The starting design was a 63-residue minibinder of three helices and a short C-terminal loop, modelled against a bacterial GrpB family protein.

Target sequence: MGKTVRVVAYDASWPDVFEQLRAMLWPAVHHVARRIEHVGSTSVPGLAAKPVIDIDIVVADDLPMRTVIEPLAAIGYVHRGNLGIVGREAFRSPVGLPAHHLYVCAEGSMALANHLAVREHLRAHADTAARYGALKQQLAREFPHDIDRYVAGKTDLLLEVLRLAGFPKDQLEAIERANRGHGAVNVATRD

Starting design: NKEEIAKFLRELMAFMWELWRNGEISPETFLEFIKVINKLYREYKPDDDEDEEEDEKDERSAF

A model of the two together, with the target as the first chain:
Amino acid sequence: MGKTVRVVAYDASWPDVFEQLRAMLWPAVHHVARRIEHVGSTSVPGLAAKPVIDIDIVVADDLPMRTVIEPLAAIGYVHRGNLGIVGREAFRSPVGLPAHHLYVCAEGSMALANHLAVREHLRAHADTAARYGALKQQLAREFPHDIDRYVAGKTDLLLEVLRLAGFPKDQLEAIERANRGHGAVNVATRD
Amino acid sequence: NKEEIAKFLRELMAFMWELWRNGEISPETFLEFIKVINKLYREYKPDDDEDEEEDEKDERSAF
């Protein structure tokens, strides 16, 4: 039995879970990090989501990556590389903690801009957030064991949000290819 | 055996997290414990590290 795609109603404890994770991370990275952001669907009140906290540690764009990799390794994070997304480094989380994804993003990177733009748009547009949450729940019901179809199915609405947030067409097309074409192009490690 | 110890270490981490959450240990104490637990877990974790620990495909844009 493979991994199940699970989308749950918004959990009002998610901001508190993020803050406790942030409190754990900050002492390890404060010497190099500009800030730690709660991103992803769990950062949007009322939005149904996979119950996984997404976290971006924001660093200067010229920061040597080892200066963040080493202190994170000391508290159990394993660096996984950028996984095909320039300006974003992914990490595997320690066992036994609340479920979360940790990324290190360069200030000014497209990955960080995408994370923040979608978060701010959905926070400001509760009707769009509700539509997106319902779509994700529908896709999780239809494709509970097919993450690729789940990701592909939510991509049109996500692109609409990015377009409304002002992303140029070439960036939207790149995101669409990354989210939908990994059968023909390599996006499997990311979506 | 190694697998049972690894499972215990995962559960111990979760327990220590809750102690911190409830205010029963300090953040400094928690951080020292997670360093030790992580070091031991690397020693006893299963040999297959090819298992996809999480599916990051879903959150390419973090949403």

The binder's first two helices lay on a largely hydrophobic patch. Its Trp17 rested against target Gln20, Leu21, Leu97 and Pro98, its Trp20 and Phe30 against target Met24, and its Met13 and Tyr41 against target Val95. The acidic third helix formed salt bridges with target Lys50, Arg80 and Lys154, while the terminal Phe63 sat in a pocket lined by target His115, Val118, Arg119 and Leu122. All structures and outcomes described here reflect how a prediction model saw the interface, and none was measured in a laboratory.

D58R+F63L was predicted to be neutral. Reversing the charge at binder position 58 removed the salt bridges to target Lys50 and Lys154, and Leu63 left the pocket for target Leu158 and Thr189 as the pose shifted. The contacts did not explain why these losses cost so little. The starting design was retained.

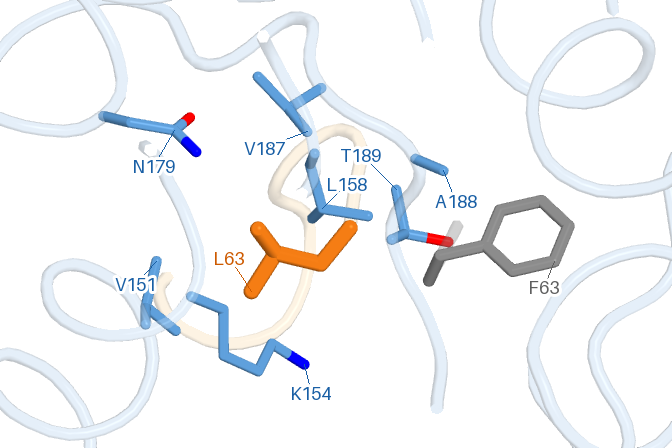
F63L, with the old side chain in gray, the new one in orange and target residues, including Lys154, Leu158 and Thr189, in blue. Each close-up shows one of several predicted models, with close polar atoms joined by dashes; the text follows the consensus of the predictions, so the two can differ.

With Y41L+A62L, computed binding went down sharply. Binder Leu41 only grazed target Val95. Binder Leu62 lost the alanine's backbone hydrogen bond to target Ser41 and lay against target Ile85, Ala111 and Ile175 in a shifted pose. Leucine may have been too large for the alanine's site, although the loss of the Tyr41 ring could also have mattered.

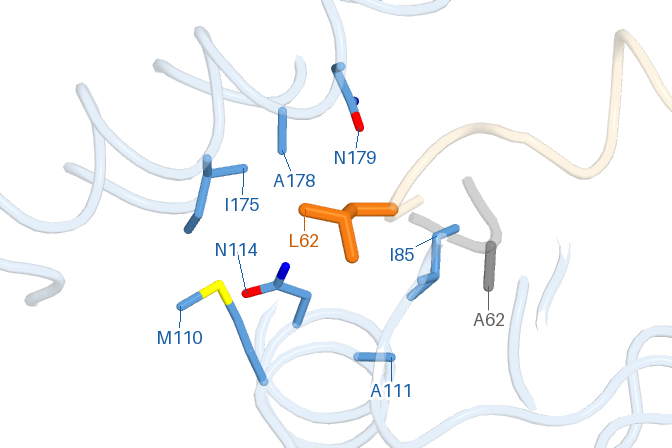
A62L near target Ile85, Ala111, Ile175 and Asn179, with the old binder overlaid on the new pose.

W17Y+F63E scored below the starting design. The smaller ring of binder Tyr17 kept target Leu97 and Pro98 but no longer reached Gln20 or Leu21. Binder Glu63 exchanged hydrophobic packing for a hydrogen bond to target His115 and a salt bridge to target Arg190. Reduced nonpolar burial at either site could account for the decline.

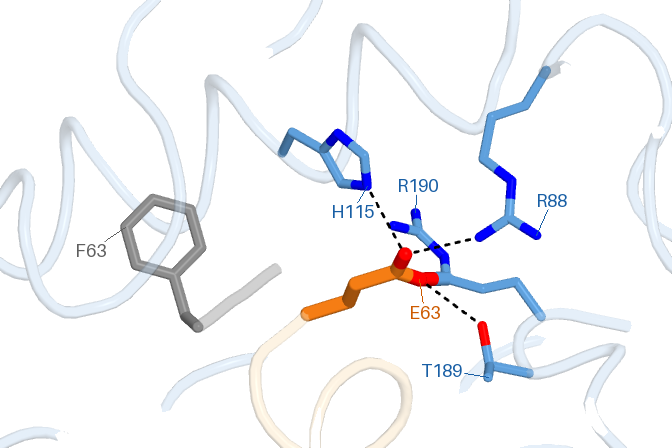
F63E near target His115 and Arg190, with the old binder overlaid on the new pose.

L31Y+A62V came out ahead in the prediction. Binder Leu31 had scarcely reached target Met24, whereas Tyr31 packed against target Met24 and Ile75 and hydrogen-bonded to the Met24 backbone. Binder Val62 kept target His115 and added Tyr103, suggesting that a small branched side chain fitted where leucine had not. Either substitution could have supplied the gain, and both were carried forward in the best design so far.

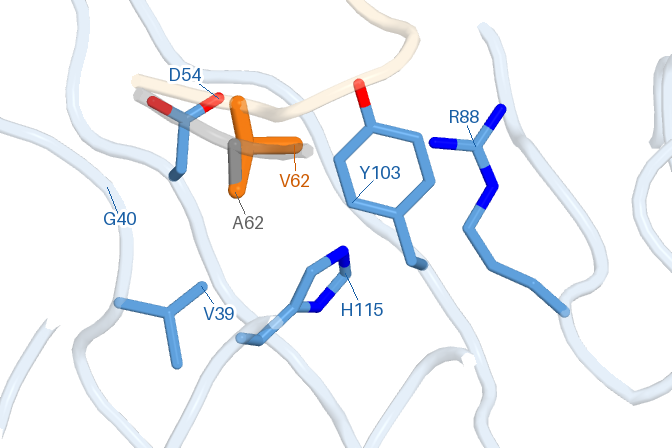
A62V among target Gly40, Asp54, Tyr103 and His115.

Adding E52N+E59F left computed binding about level. Binder Asn52 gave up salt bridges to target Arg80 and Arg92. Binder Phe59 also lost a bridge to Arg80, but stayed against target His101 and Tyr103 and reached Leu83, Ala90 and Phe91. New hydrophobic contact may have offset the lost charge pairs. Neither substitution was kept.

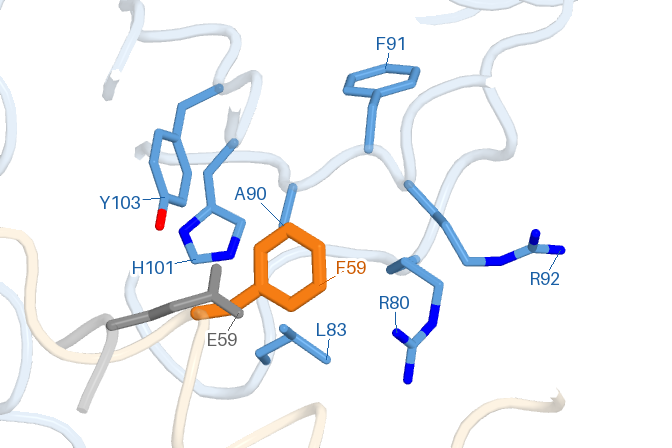
E59F among target Arg80, Leu83, Phe91, His101 and Tyr103.

R21N+E50Y scored alongside the best design so far and was set aside. Binder Asn21 touched target Gln20 as the arginine had, and Tyr50 lay against target Arg92, where the glutamate had only brushed target Met1. Any benefit may have been cancelled by binder Asp58 losing its packing against target Lys50 and Ile147.

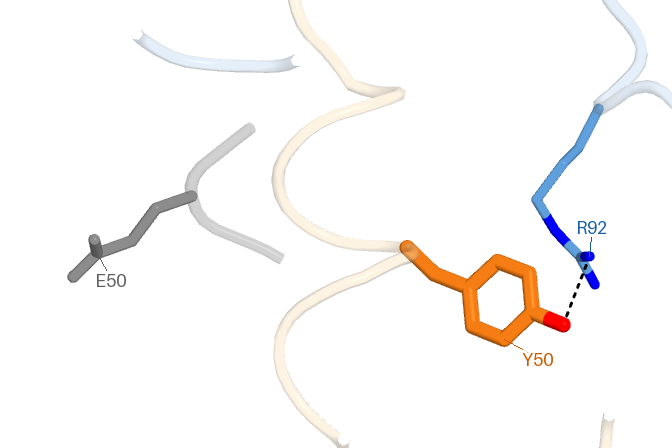
E50Y beside target Arg92, with the old binder overlaid on the new pose.

N38I+E54D made no clear difference to the prediction and was not adopted. Binder Ile38 stayed against target Pro94 and added Gly76, but its nonpolar side chain could not hydrogen-bond to the target Val95 backbone. The shorter Asp54 lost contact with target Ile147 and a hydrogen bond to the target Lys3 backbone. These polar links therefore appeared dispensable.

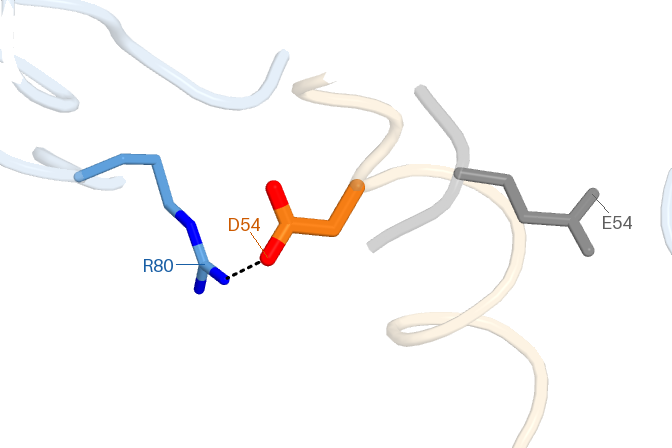
E54D and target Arg80, with the old binder overlaid on the new pose.

M13Y+E59T was much less likely to bind, by the model. Binder Met13 had lain along target Val95, Gly96 and Leu97, but Tyr13 met Pro94 instead, and binder Ile34 and Asn38 lost their hold on that proline. Binder Thr59 kept only its backbone hydrogen bond to target Arg88, losing Arg80, His101 and Tyr103. Crowding at position 13 and insufficient reach at position 59 were both plausible causes.

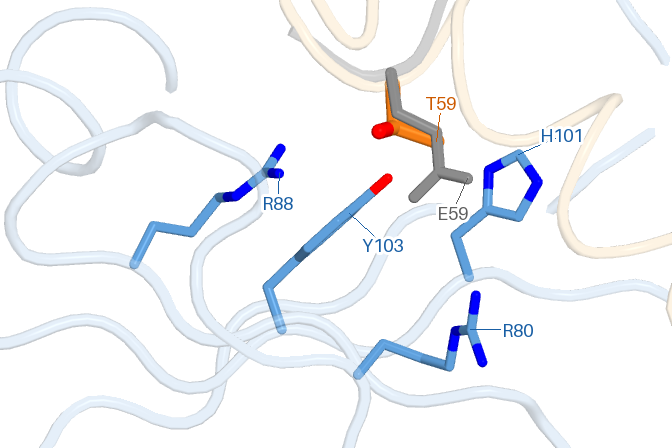
E59T with target Arg80, Arg88, His101 and Tyr103.

For K57I+D58R, the prediction was essentially unchanged, and the best design so far stood. Binder Ile57 moved to target Leu83 as the pose shifted, while Arg58 left target Lys50 and Lys154 and took over the salt bridge that binder Lys57 had made with target Asp148. This exchange of partners may have softened the charge reversal.

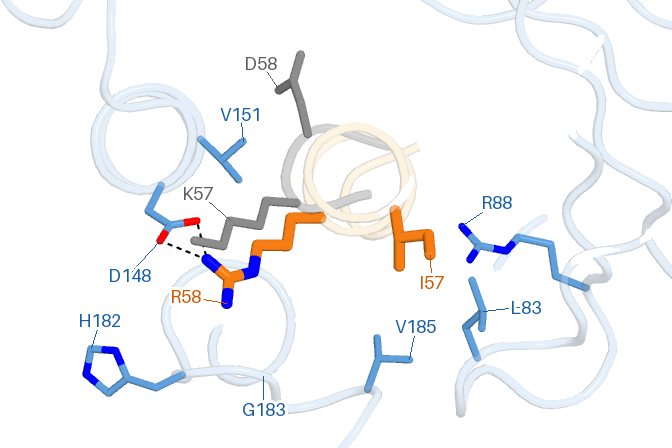
K57I+D58R with target Leu83, Arg88, Asp148 and Val151.

Computed binding went up with M13G+K35Y. Binder Gly13 made only faint contact with target Val95 and Gly96, but binder Ala14 now met target Gly96, and binder Ile34 traded target Ile75 for Leu97. Tyr35 settled against target Ala74, which the lysine had only skimmed. Removing the methionine may have let the helices seat closer to the target loop, although the new ring could equally have helped. Both substitutions joined L31Y+A62V in the best design so far.

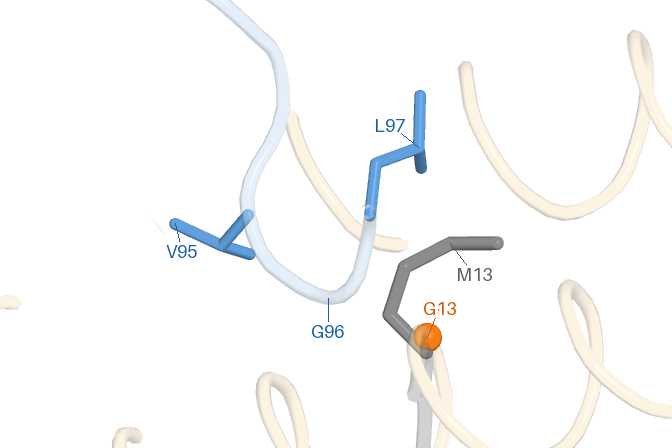
M13G beside target Val95, Gly96 and Leu97.

R60N+F63Y came out level in the prediction and was not carried forward. Binder Asn60 loosened the arginine's contact with target Ile85. Tyr63 kept most of the pocket contacts and hydrogen-bonded to the backbone of target Gly40, His115 and Arg119, so the pocket seemed to accept a hydroxyl without evident reward.

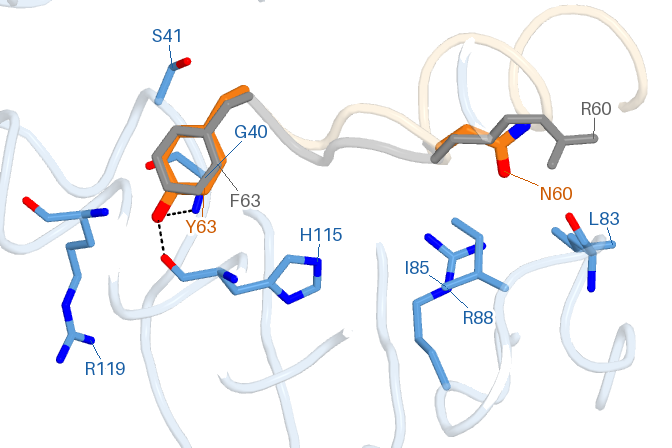
R60N+F63Y with target Gly40, Ser41, Ile85, His115 and Arg119.

E54Y+F63I was also predicted to be neutral and was dropped. Binder Tyr54 remained against target Ile147 and replaced a hydrogen bond to target Lys3 with packing. Ile63 largely withdrew from the pocket, while binder Ser61 and Val62 gained target Val151 and Ile175, respectively. The tail may have compensated by rearranging.

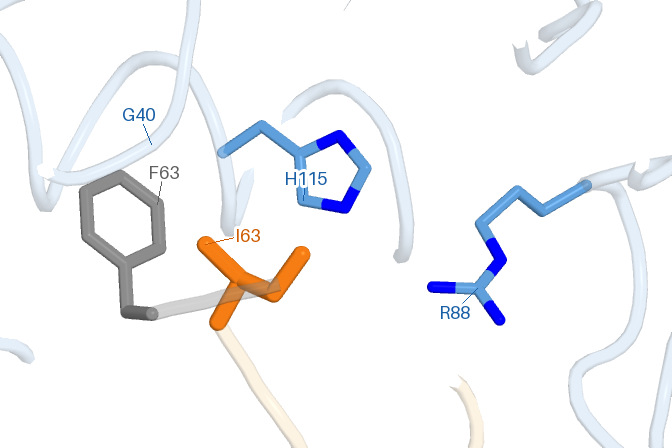
F63I near target Gly40, Arg88 and His115, with the old binder overlaid on the new pose.

With R42I+E53R, computed binding held steady, and neither substitution was retained. Binder position 42 stayed at the fringe of target Val78, and position 53 had no stable target contact as glutamate or arginine. Both probably lay too far from the interface to matter.

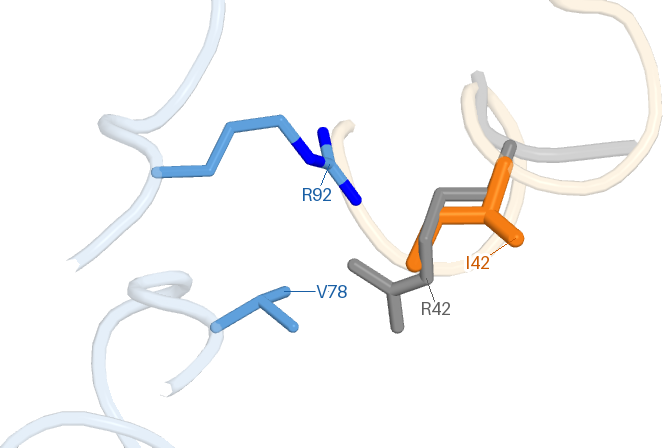
R42I near target Val78 and Arg92.

Y35M+E59Q scored about the same as the best design so far and did not replace it. Binder Met35 kept target Ala74 and added Ile75. Gln59 turned the salt bridge with target Arg80 into a hydrogen bond while staying against target His101 and Tyr103. Taken with the phenylalanine and threonine variants, this suggested that reach mattered more than charge at position 59.

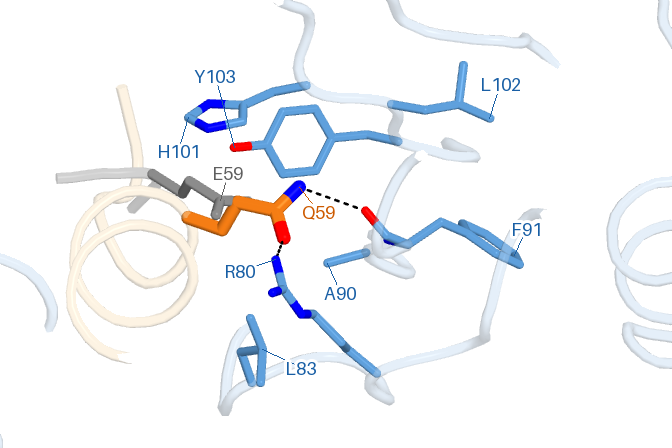
E59Q among target Arg80, Phe91, His101 and Tyr103.

W17L+E56T was predicted to be strongly deleterious. Binder Leu17 retained target Gln20, Leu97 and Pro98 but lost Leu21 and Met24, and binder Ile34 came away from target Leu97. Thr56 replaced a salt bridge to target Arg80 with a hydrogen bond. The broad indole may have been needed to span the target's helix and loop, as the Tyr17 design also suggested, though neither design isolated that position.

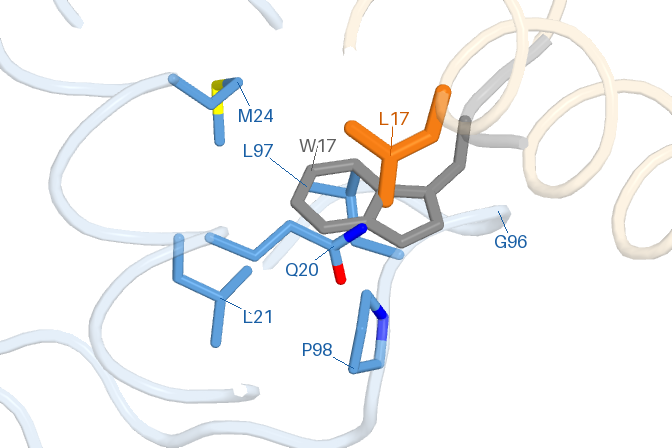
W17L among target Gln20, Leu21, Met24, Leu97 and Pro98.

The best design overall carried M13G+L31Y+K35Y+A62V. It scored above the starting design, and its interface was predicted with confidence.

Final design: NKEEIAKFLRELGAFMWELWRNGEISPETFYEFIYVINKLYREYKPDDDEDEEEDEKDERSVF

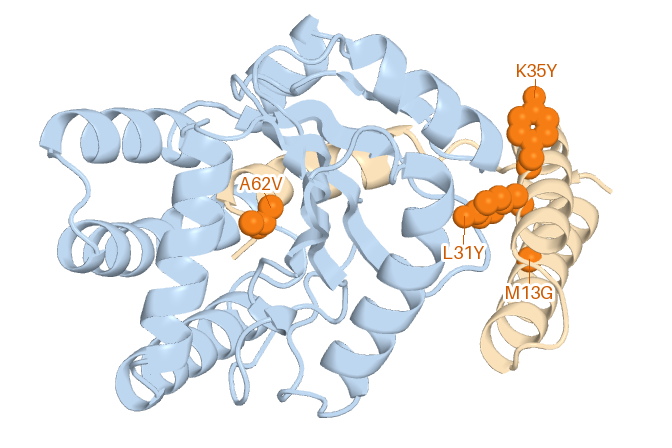
The final complex, with the target in pale blue, the binder in pale orange and the side chains that differ from the start (M13G+L31Y+K35Y+A62V) as orange spheres.

The predictions favored aromatic coverage of the target patch around Met24, Ile75 and Leu97, supplied by binder Trp17, Trp20, Phe30 and Tyr31, the tyrosine also bonding to the target backbone. Nearby, they favored glycine at binder position 13 and tyrosine or methionine at 35. Toward the C terminus, they favored a side chain at 59 long enough to reach target His101 and Tyr103, and a compact hydrophobic one such as valine at 62. Phenylalanine or tyrosine at 63 filled the pocket, although aliphatic residues there were tolerated, as was the loss of several salt bridges from the third helix. Because substitutions came in pairs, each preference remained an inference. The binder changes to avoid, judging by the designs that fell behind in the prediction, were a smaller residue at 17, a bulky ring at 13, leucine at 41 or 62, threonine at 56 or 59, and glutamate at 63.